Side-chain swaps in an antibody Fv against a winged helix-turn-helix protein

The target is a winged helix-turn-helix domain-containing protein from Chloroflexota, or possibly one domain of it. The site is a highly charged surface made of helical segments, their neighboring loops and the acidic C-terminal tail.

Target sequence: MTTTQTLSRAELLKQLRTTHAESVKRAQELLKEQKKMQQELCAVFREKARTVPEAAESTGIPANKVLWFVAAMKKYGVVVEAGMCGDYPLYKKAEEEA

Starting Fv: VH: DVQLQESGPSLVKPSQTLSLTCSVTGDSITSGRWSWIRKFPGNRLEYMGYVDQGGSTNYNPSLKSRISITRDTSKNQYYLDLNSVTTEDTATYYCANDSFAYWGQGTLVTVSA VL: DIVLTQSPATLSVTPGNSVSLSCRASQSVGRLLHWYQQKSHESPRLLIKFATERLSGIPSRFSGSGSGTDFTLSINSVETEDFGMYFCQQELSDPFTFGGGTKLEIK

Here is the predicted structure of the unmutated complex.
Amino acid sequence: MTTTQTLSRAELLKQLRTTHAESVKRAQELLKEQKKMQQELCAVFREKARTVPEAAESTGIPANKVLWFVAAMKKYGVVVEAGMCGDYPLYKKAEEEA
Amino acid sequence: DVQLQESGPSLVKPSQTLSLTCSVTGDSITSGRWSWIRKFPGNRLEYMGYVDQGGSTNYNPSLKSRISITRDTSKNQYYLDLNSVTTEDTATYYCANDSFAYWGQGTLVTVSA
Amino acid sequence: DIVLTQSPATLSVTPGNSVSLSCRASQSVGRLLHWYQQKSHESPRLLIKFATERLSGIPSRFSGSGSGTDFTLSINSVETEDFGMYFCQQELSDPFTFGGGTKLEIK
């Protein structure tokens, strides 16, 4: 049966475009937040070798998020392991090519 | 210990280029970022820019058309060139290492006719 | 540019008393905020990195706190060698910027 809400084709297409624009804006905001967190982590790892908990304390970023970023940054060579502090690996910003 | 030392002329005429050298001992300029900072009369500090370990630069946008930071890794020195200076560029110029834990002693550069 | 506003501009204190110096950022800098001391005719001396991390050799009477936009440098039991200028600096967004400074002077 027909619904009580009927939109013209033009009205429906406009509604769909508005929803897409909102989704794009949200995705851009999330990317900006991730970039900021990566910048913060790069700064603390550039300063000296740190464990994930130490980097979390220094940046205020939750340790579980720090762990995700470090795993990605290690995979792409942005950080390297720099020894151990007890049972925790130390990470440091990788030296870029001279 | 890391030591940084600024050198260059203390007097520069308007419209000329201000050129300074930072000589570094105790660390290699191919490791980390190496910065220039200046302090104006009245205690205002301005970050001017850096050269990184790969030789790439990052400049304060307010200076981007006039500033150049270069280096000579064989001498372990890096340089500041500031073009087209005015009396408003009179300041004490500092070089500093990546962590900002080590600064040069500063050199006063006066821009005057 | 991120503006760092330091207050007060001048703080007069009797040695032995404690003080707090404020730095406020025009937008969040996370914890990438550093504190410097500069005495007359000297280069800036880094005291605190990343809002709270005291550098080696800095007396324990110095401490930093805050994140985001509001930061505080605290000096517990000020000593005569502590008088001078104090600057905050952010390292999150290019260009890096400094606050206008707080002068700590003897009362």

Every structure and outcome here is a computed prediction, and none has been tested in the laboratory. Binder residues are marked heavy or light, and all others belong to the target. Numbering runs sequentially along each chain and follows no antibody scheme. Each candidate is made from the best design so far, called the template, and compared with it.

1. Light F50, in CDR-L2, rests against target A43, V44 and E47. What does the swap light F50W do? It is computed to be unfavorable, and the starting design remains the template. No reliable pose emerges, so the tryptophan's contacts are unknown. A43 and V44 form a small nonpolar patch among charged residues, which may accommodate a phenyl ring more easily than the larger indole.

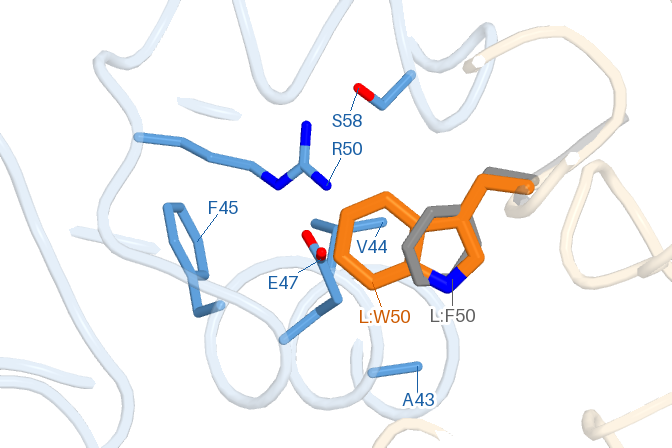
Light F50W is overlaid on the template's pose near target A43, V44 and E47, with the old side chain in gray, the new one in orange and target residues in blue. Here and below, any dashes link polar atoms that lie close in one sampled model; the text goes by what most predictions agree on, which may be fewer bonds.

2. Heavy R33, in CDR-H1, lies against target R46, although both are positive. How does heavy R33W fare? This swap is computed to be unfavorable and is dropped. The complex cannot be modelled with confidence. Arginines can stack through their flat guanidinium groups despite their charge, so the original pairing may be useful, or tryptophan may simply be too bulky here.

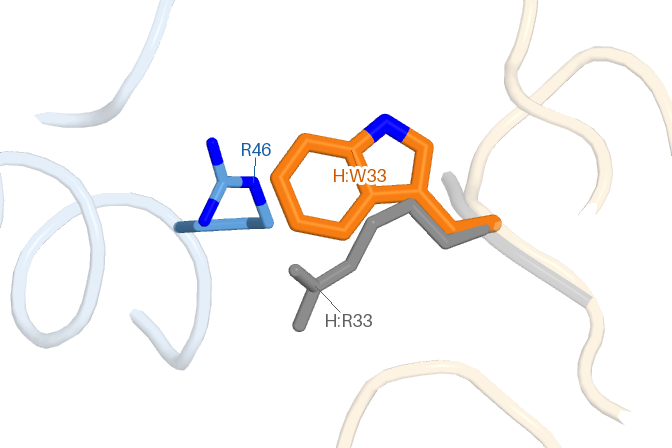
Heavy R33W is overlaid on the template's pose beside target R46.

3. Heavy D98, in CDR-H3, grazes target R46, while light L92, in CDR-L3, leans on K36. What comes of combining heavy D98T with light L92Q? The pair is computed to be about neutral, so the template stands. Heavy T98 settles against R46, whereas light Q92 only brushes K36, Q39 and E40. Elsewhere, heavy S31 gains a hydrogen bond to E95, light K49 comes near the like-charged K48 and R50, and light R31 loses touch with G60. Gains and losses may cancel.

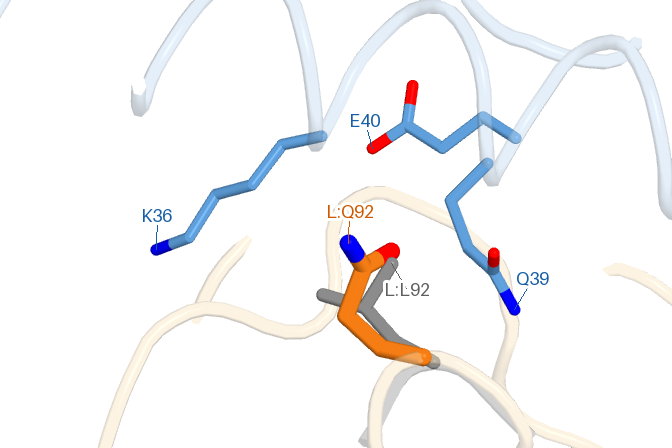
Light L92Q is shown with target K36, Q39 and E40.

4. Heavy S56, in CDR-H2, has no lasting contact with the target. Does heavy S56G make a difference? The computed result is essentially unchanged, and serine stays. Glycine makes no steady contact either, which suggests that neither the lost hydroxyl nor the added backbone freedom matters much in this template.

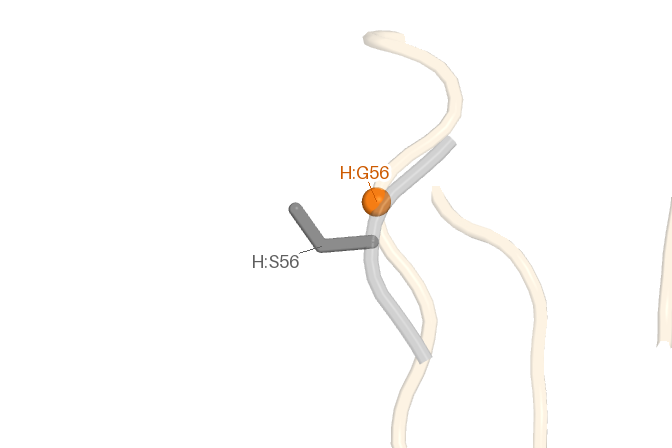
Heavy S56G is shown with no target residue near enough to draw.

5. Heavy G32 has no steady target partner. Light E53 forms a salt bridge with target R50 and a hydrogen bond to S58, while sitting near the like-charged E47. What follows from heavy G32Y together with light E53P? The combination is computed to be unfavorable and is set aside. It yields no dependable pose. Proline cannot reproduce the glutamate's polar bonds, and tyrosine adds a large ring where there was no side chain, so either swap or both could be responsible.

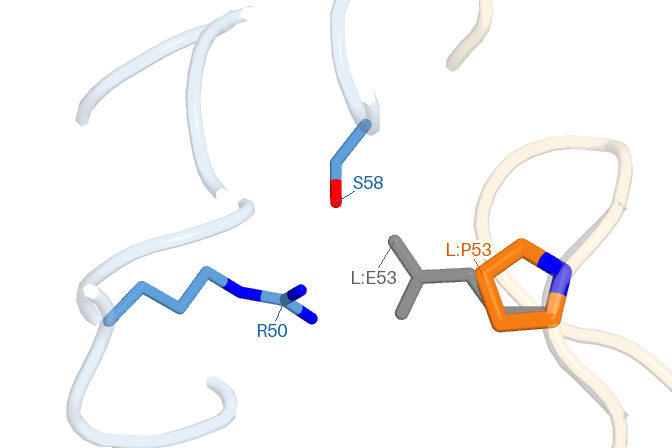
Light E53P is overlaid on the template's pose beside target R50 and S58.

6. Light T52, in CDR-L2, makes no consistent contact with the target. What is the effect of light T52R? The swap is computed to be favorable, and this candidate becomes the template. The arginine shows no steady contact in this model either, so the contacts do not explain the gain. A long, positive side chain may suit a site so rich in glutamate.

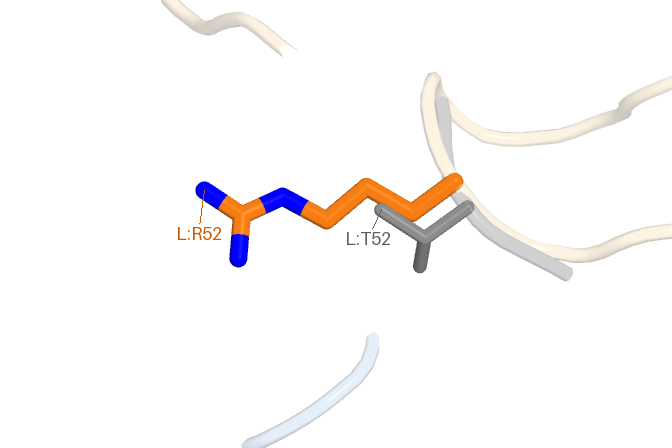
Light T52R is shown with no target residue within drawing range.

7. Heavy Q53, in CDR-H2, lies against E96 in the target's tail. How does heavy Q53S compare? It is computed to be favorable and joins light T52R in the template. Heavy S53 nestles against E95 and hydrogen bonds to it and to the backbone of E96. Heavy S31 and the backbone of heavy G32 also gain hydrogen bonds to E95, and heavy D52 now touches E96. The shorter side chain probably lets the tail come closer while still offering a polar group.

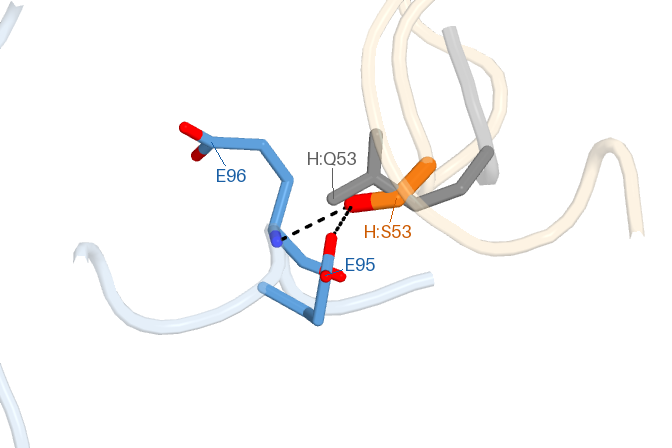
Heavy Q53S is shown with target E95 and E96.

8. Heavy G54 only skims target E96, E97 and A98. What happens with heavy G54S? The candidate is computed to be level with the template and is not adopted. The serine makes fuller contact with E96 and E97, but that may be worth little on an exposed tail, or be offset by the loss of glycine's flexibility.

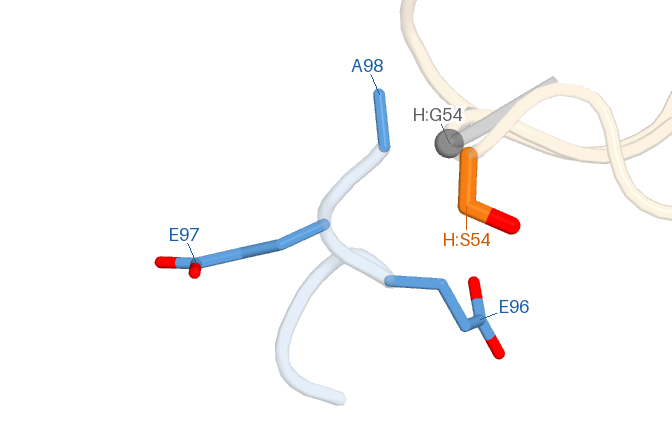
Heavy G54S is shown with target E96, E97 and A98.

9. Light S28, in CDR-L1, hydrogen bonds to target K36. What does light S28E bring? Its computed effect is roughly neutral, and the template keeps serine. The glutamate hardly reaches K36, and a salt bridge that light R52 makes with E57 in the current template is lost. Opposite charges need not pair, perhaps because long, exposed side chains are already well satisfied by water.

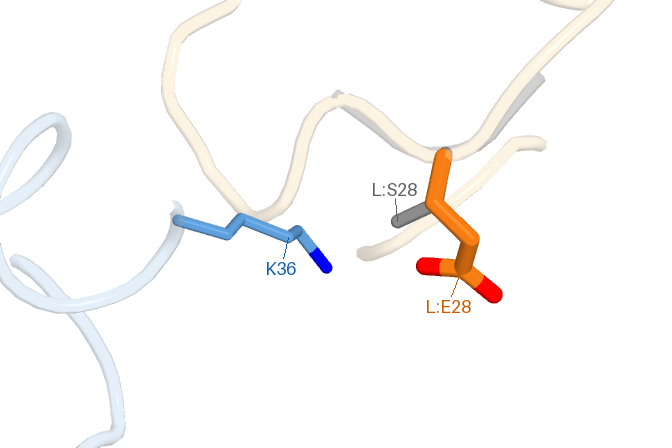
Light S28E is shown with target K36.

10. Light R31, in CDR-L1, hydrogen bonds to the backbone of target E57 and lies along T59. How does the design respond to light R31W? The swap is computed to be strongly unfavorable and is discarded. No trustworthy pose remains. Arginine is well suited to reaching a backbone carbonyl near the end of a helix, and a rigid, bulky indole probably cannot take over that role.

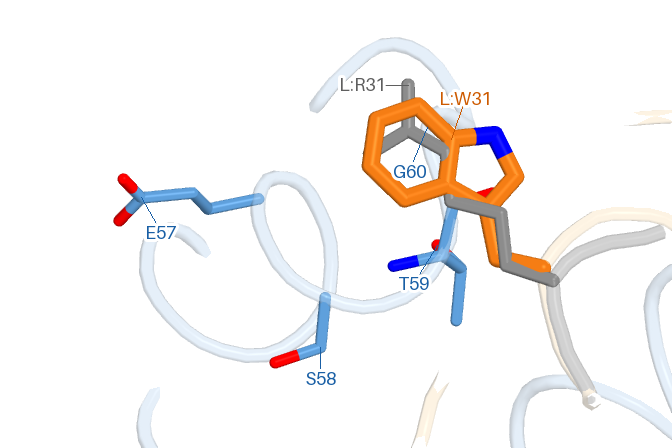
Light R31W is shown with target E57, S58, T59 and G60.

11. Neither heavy S56 nor light F96, in CDR-L3, touches the target steadily. What results from heavy S56G with light F96Y? Together they are computed to make no real difference, and the template is unchanged. Neither new residue forms a lasting contact, so the added tyrosine hydroxyl apparently finds no partner on the target.

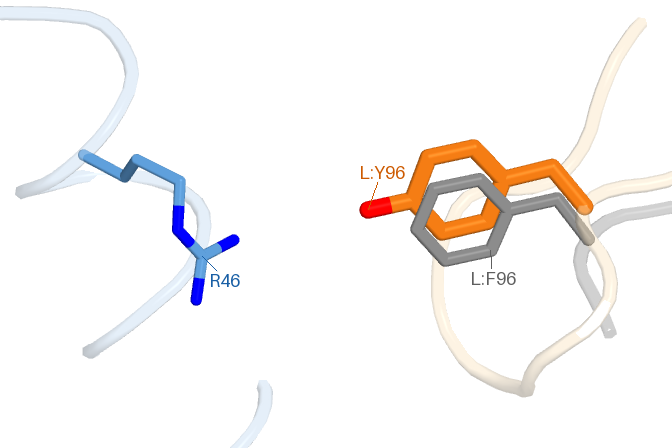
Light F96Y is shown with target R46.

12. In the current template, heavy D98 rests on target R46, and heavy S56 still lacks a steady contact. Where does heavy S56G plus heavy D98E leave the design? It is computed to be about where it was, so this candidate is passed over. Heavy E98 also rests on R46, heavy G56 stays unengaged, and heavy G54 gains a backbone-to-backbone hydrogen bond with E96. The longer acid seems to do much the same job as the shorter one.

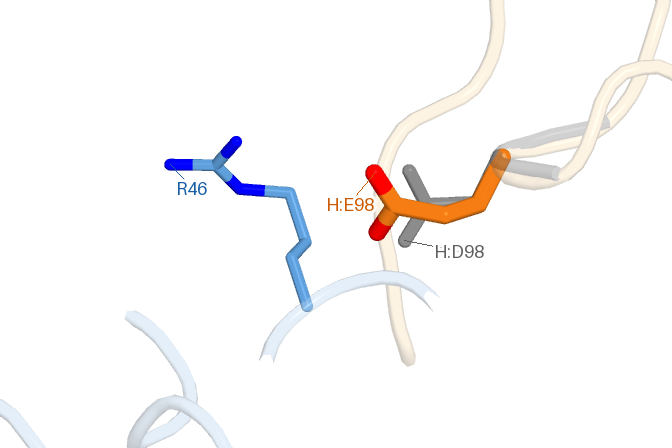
Heavy D98E is shown with target R46.

13. Heavy R33 still sits against the like-charged target R46. What does the charge reversal heavy R33E do? It is computed to be highly unfavorable, and arginine stays. The model gives no convincing pose in which to look for a new salt bridge. Since tryptophan also fares poorly here, arginine's particular shape and charge probably matter. Glutamate might also repel the acidic tail that the neighboring heavy residues hold.

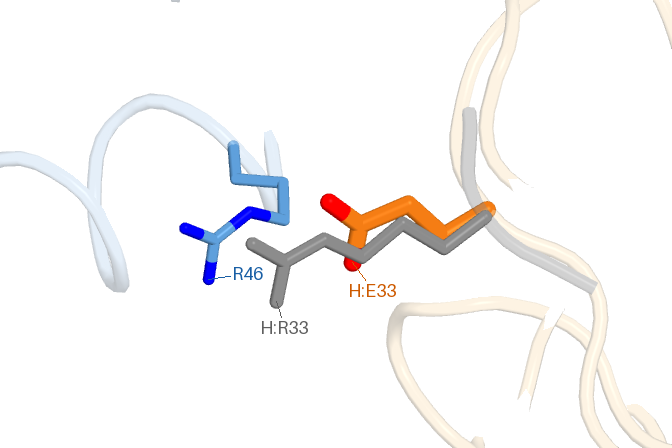
Heavy R33E is shown with target R46.

14. Light L32 contacts target E40 and A43, and light F50 covers A43, V44 and E47. How do light L32K and light F50Y perform together? By a wide margin the pair is computed to be unfavorable, and neither swap is kept. The binder's placement becomes uncertain. Both swaps bring polar groups to the nonpolar patch around A43, where shedding water could be costly, but their effects cannot be separated.

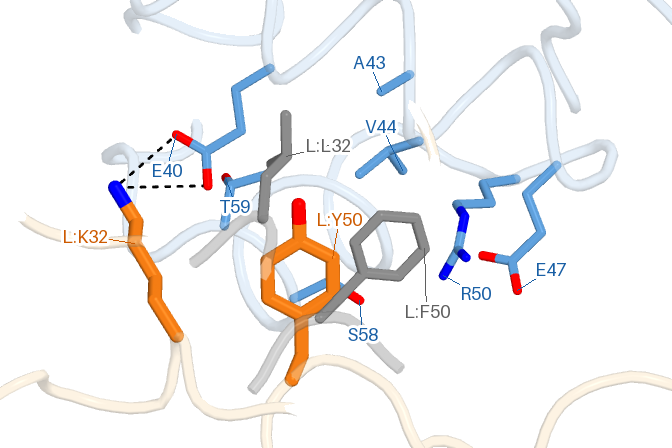
Light F50Y and light L32K are shown with target residues including E40, A43, V44 and E47.

15. In the current template, light R52 forms a salt bridge with target E57 and a hydrogen bond to its backbone. What happens on restoring the starting residue with light R52T? The reversal is computed to be unfavorable, so arginine is retained. Threonine has no steady contact with the target. This agrees with candidate 6 and suggests that arginine's value lies in having the length and charge to engage E57.

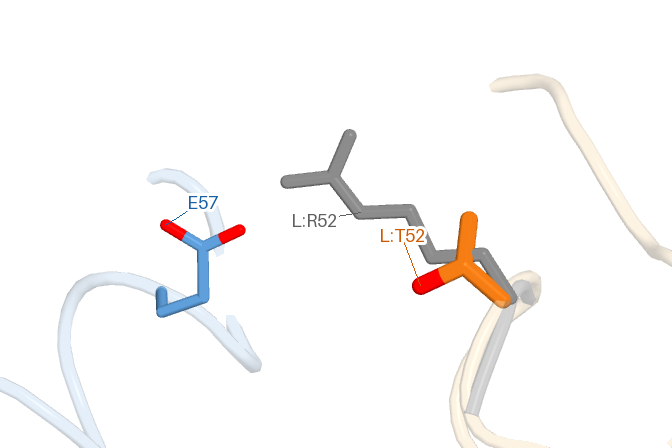
Light R52T is shown with target E57.

16. Heavy D52 presses against target E96, acid beside acid, while heavy S56 has no regular partner. What is the outcome of heavy D52N with heavy S56G? The pair is computed to be favorable, and both swaps enter the template. Heavy N52 keeps the contact with E96 and hydrogen bonds to the backbone of E97, while heavy G56 just brushes A98. Salt bridges appear between heavy R33 and E96 and between light E91 and R46, and the backbones of heavy G54 and E96 hydrogen bond. Trading a carboxylate for an amide plausibly relieves repulsion and supplies a hydrogen bond donor. However, although heavy S56G was neutral earlier, heavy D52N is not tested alone, so the gain belongs to the pair.

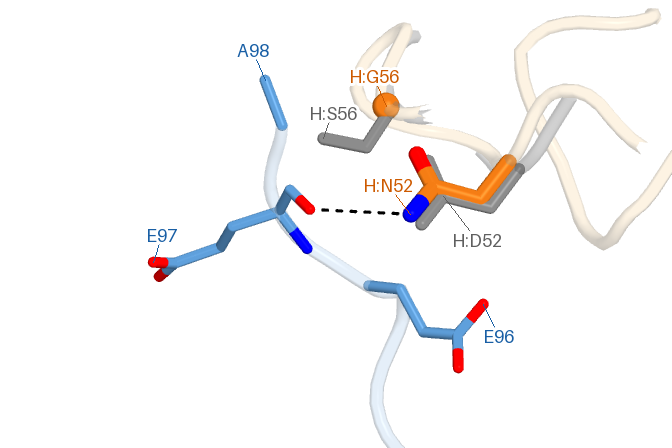
Heavy D52N and heavy S56G are shown with target E96, E97 and A98.

17. Light L32, in CDR-L1, sits against target E40 and A43. How does light L32F turn out? This swap is computed to be strongly unfavorable, and the template keeps leucine. No pose is predicted with confidence. Phenylalanine is also nonpolar, so size and shape are the likely problem: its rigid ring may not fit against the helix where a branched leucine does.

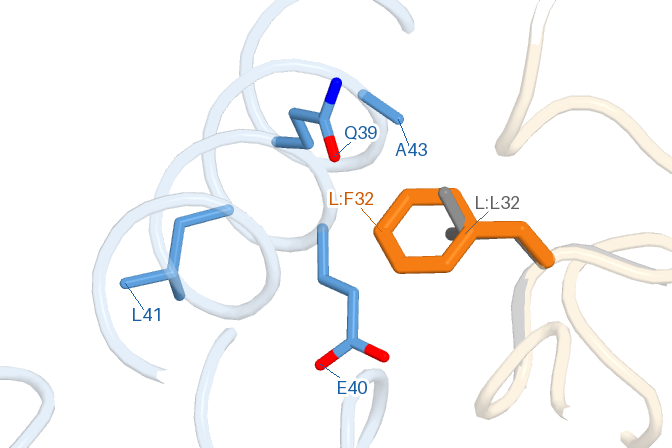
Light L32F is overlaid on the template's pose near target Q39, E40, L41 and A43.

The best design overall is candidate 16, which carries heavy D52N, heavy Q53S, heavy S56G and light T52R. It is computed to be far more favorable than the starting design, and its interface is predicted with confidence.

Final Fv: VH: DVQLQESGPSLVKPSQTLSLTCSVTGDSITSGRWSWIRKFPGNRLEYMGYVNSGGGTNYNPSLKSRISITRDTSKNQYYLDLNSVTTEDTATYYCANDSFAYWGQGTLVTVSA VL: DIVLTQSPATLSVTPGNSVSLSCRASQSVGRLLHWYQQKSHESPRLLIKFARERLSGIPSRFSGSGSGTDFTLSINSVETEDFGMYFCQQELSDPFTFGGGTKLEIK

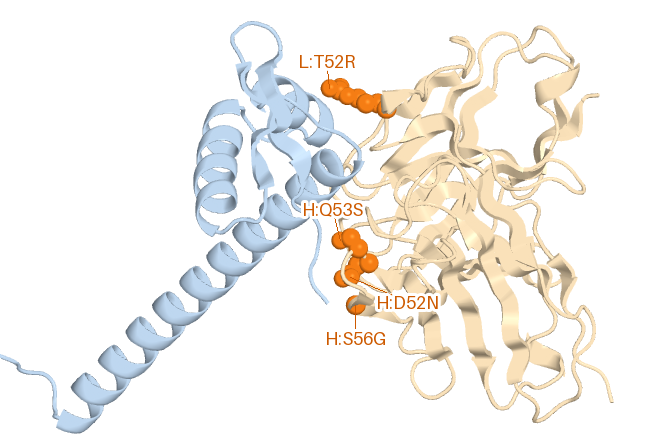
The whole final complex is shown with the target in pale blue, the binder in pale orange and the side chains that differ from the start as orange spheres.

On the target's helical face, the predictions favor moderately sized nonpolar side chains surrounded by polar ones. Light L32 and light F50 cover the patch around A43, while light R31 and light R52 reach the backbone of E57, the latter also pairing with its charge. Around them, light E53 engages R50 and S58, light K49 pairs with E47, and light S28 and light L92 meet K36, though the individual worth of these contacts is less certain.

At the acidic tail, the predictions favor small, uncharged residues that offer hydrogen bonds. Heavy S31, heavy G32 and heavy S53 hold E95, while heavy N52, heavy S53 and heavy G54 bond to the tail's backbone. Arginine is preferred at heavy position 33, where it lies on R46 and pairs with E96, and heavy D98 and light E91 give R46 acidic neighbors.

The swaps to avoid, by these predictions, are larger aromatics at light L32 or light F50, tryptophan in place of light R31 or heavy R33, and probably polar groups over the nonpolar patch. Reversing the charge of heavy R33 is also disfavored, a reminder to judge a charged residue by all its surroundings before treating a like-charged neighbor as a flaw.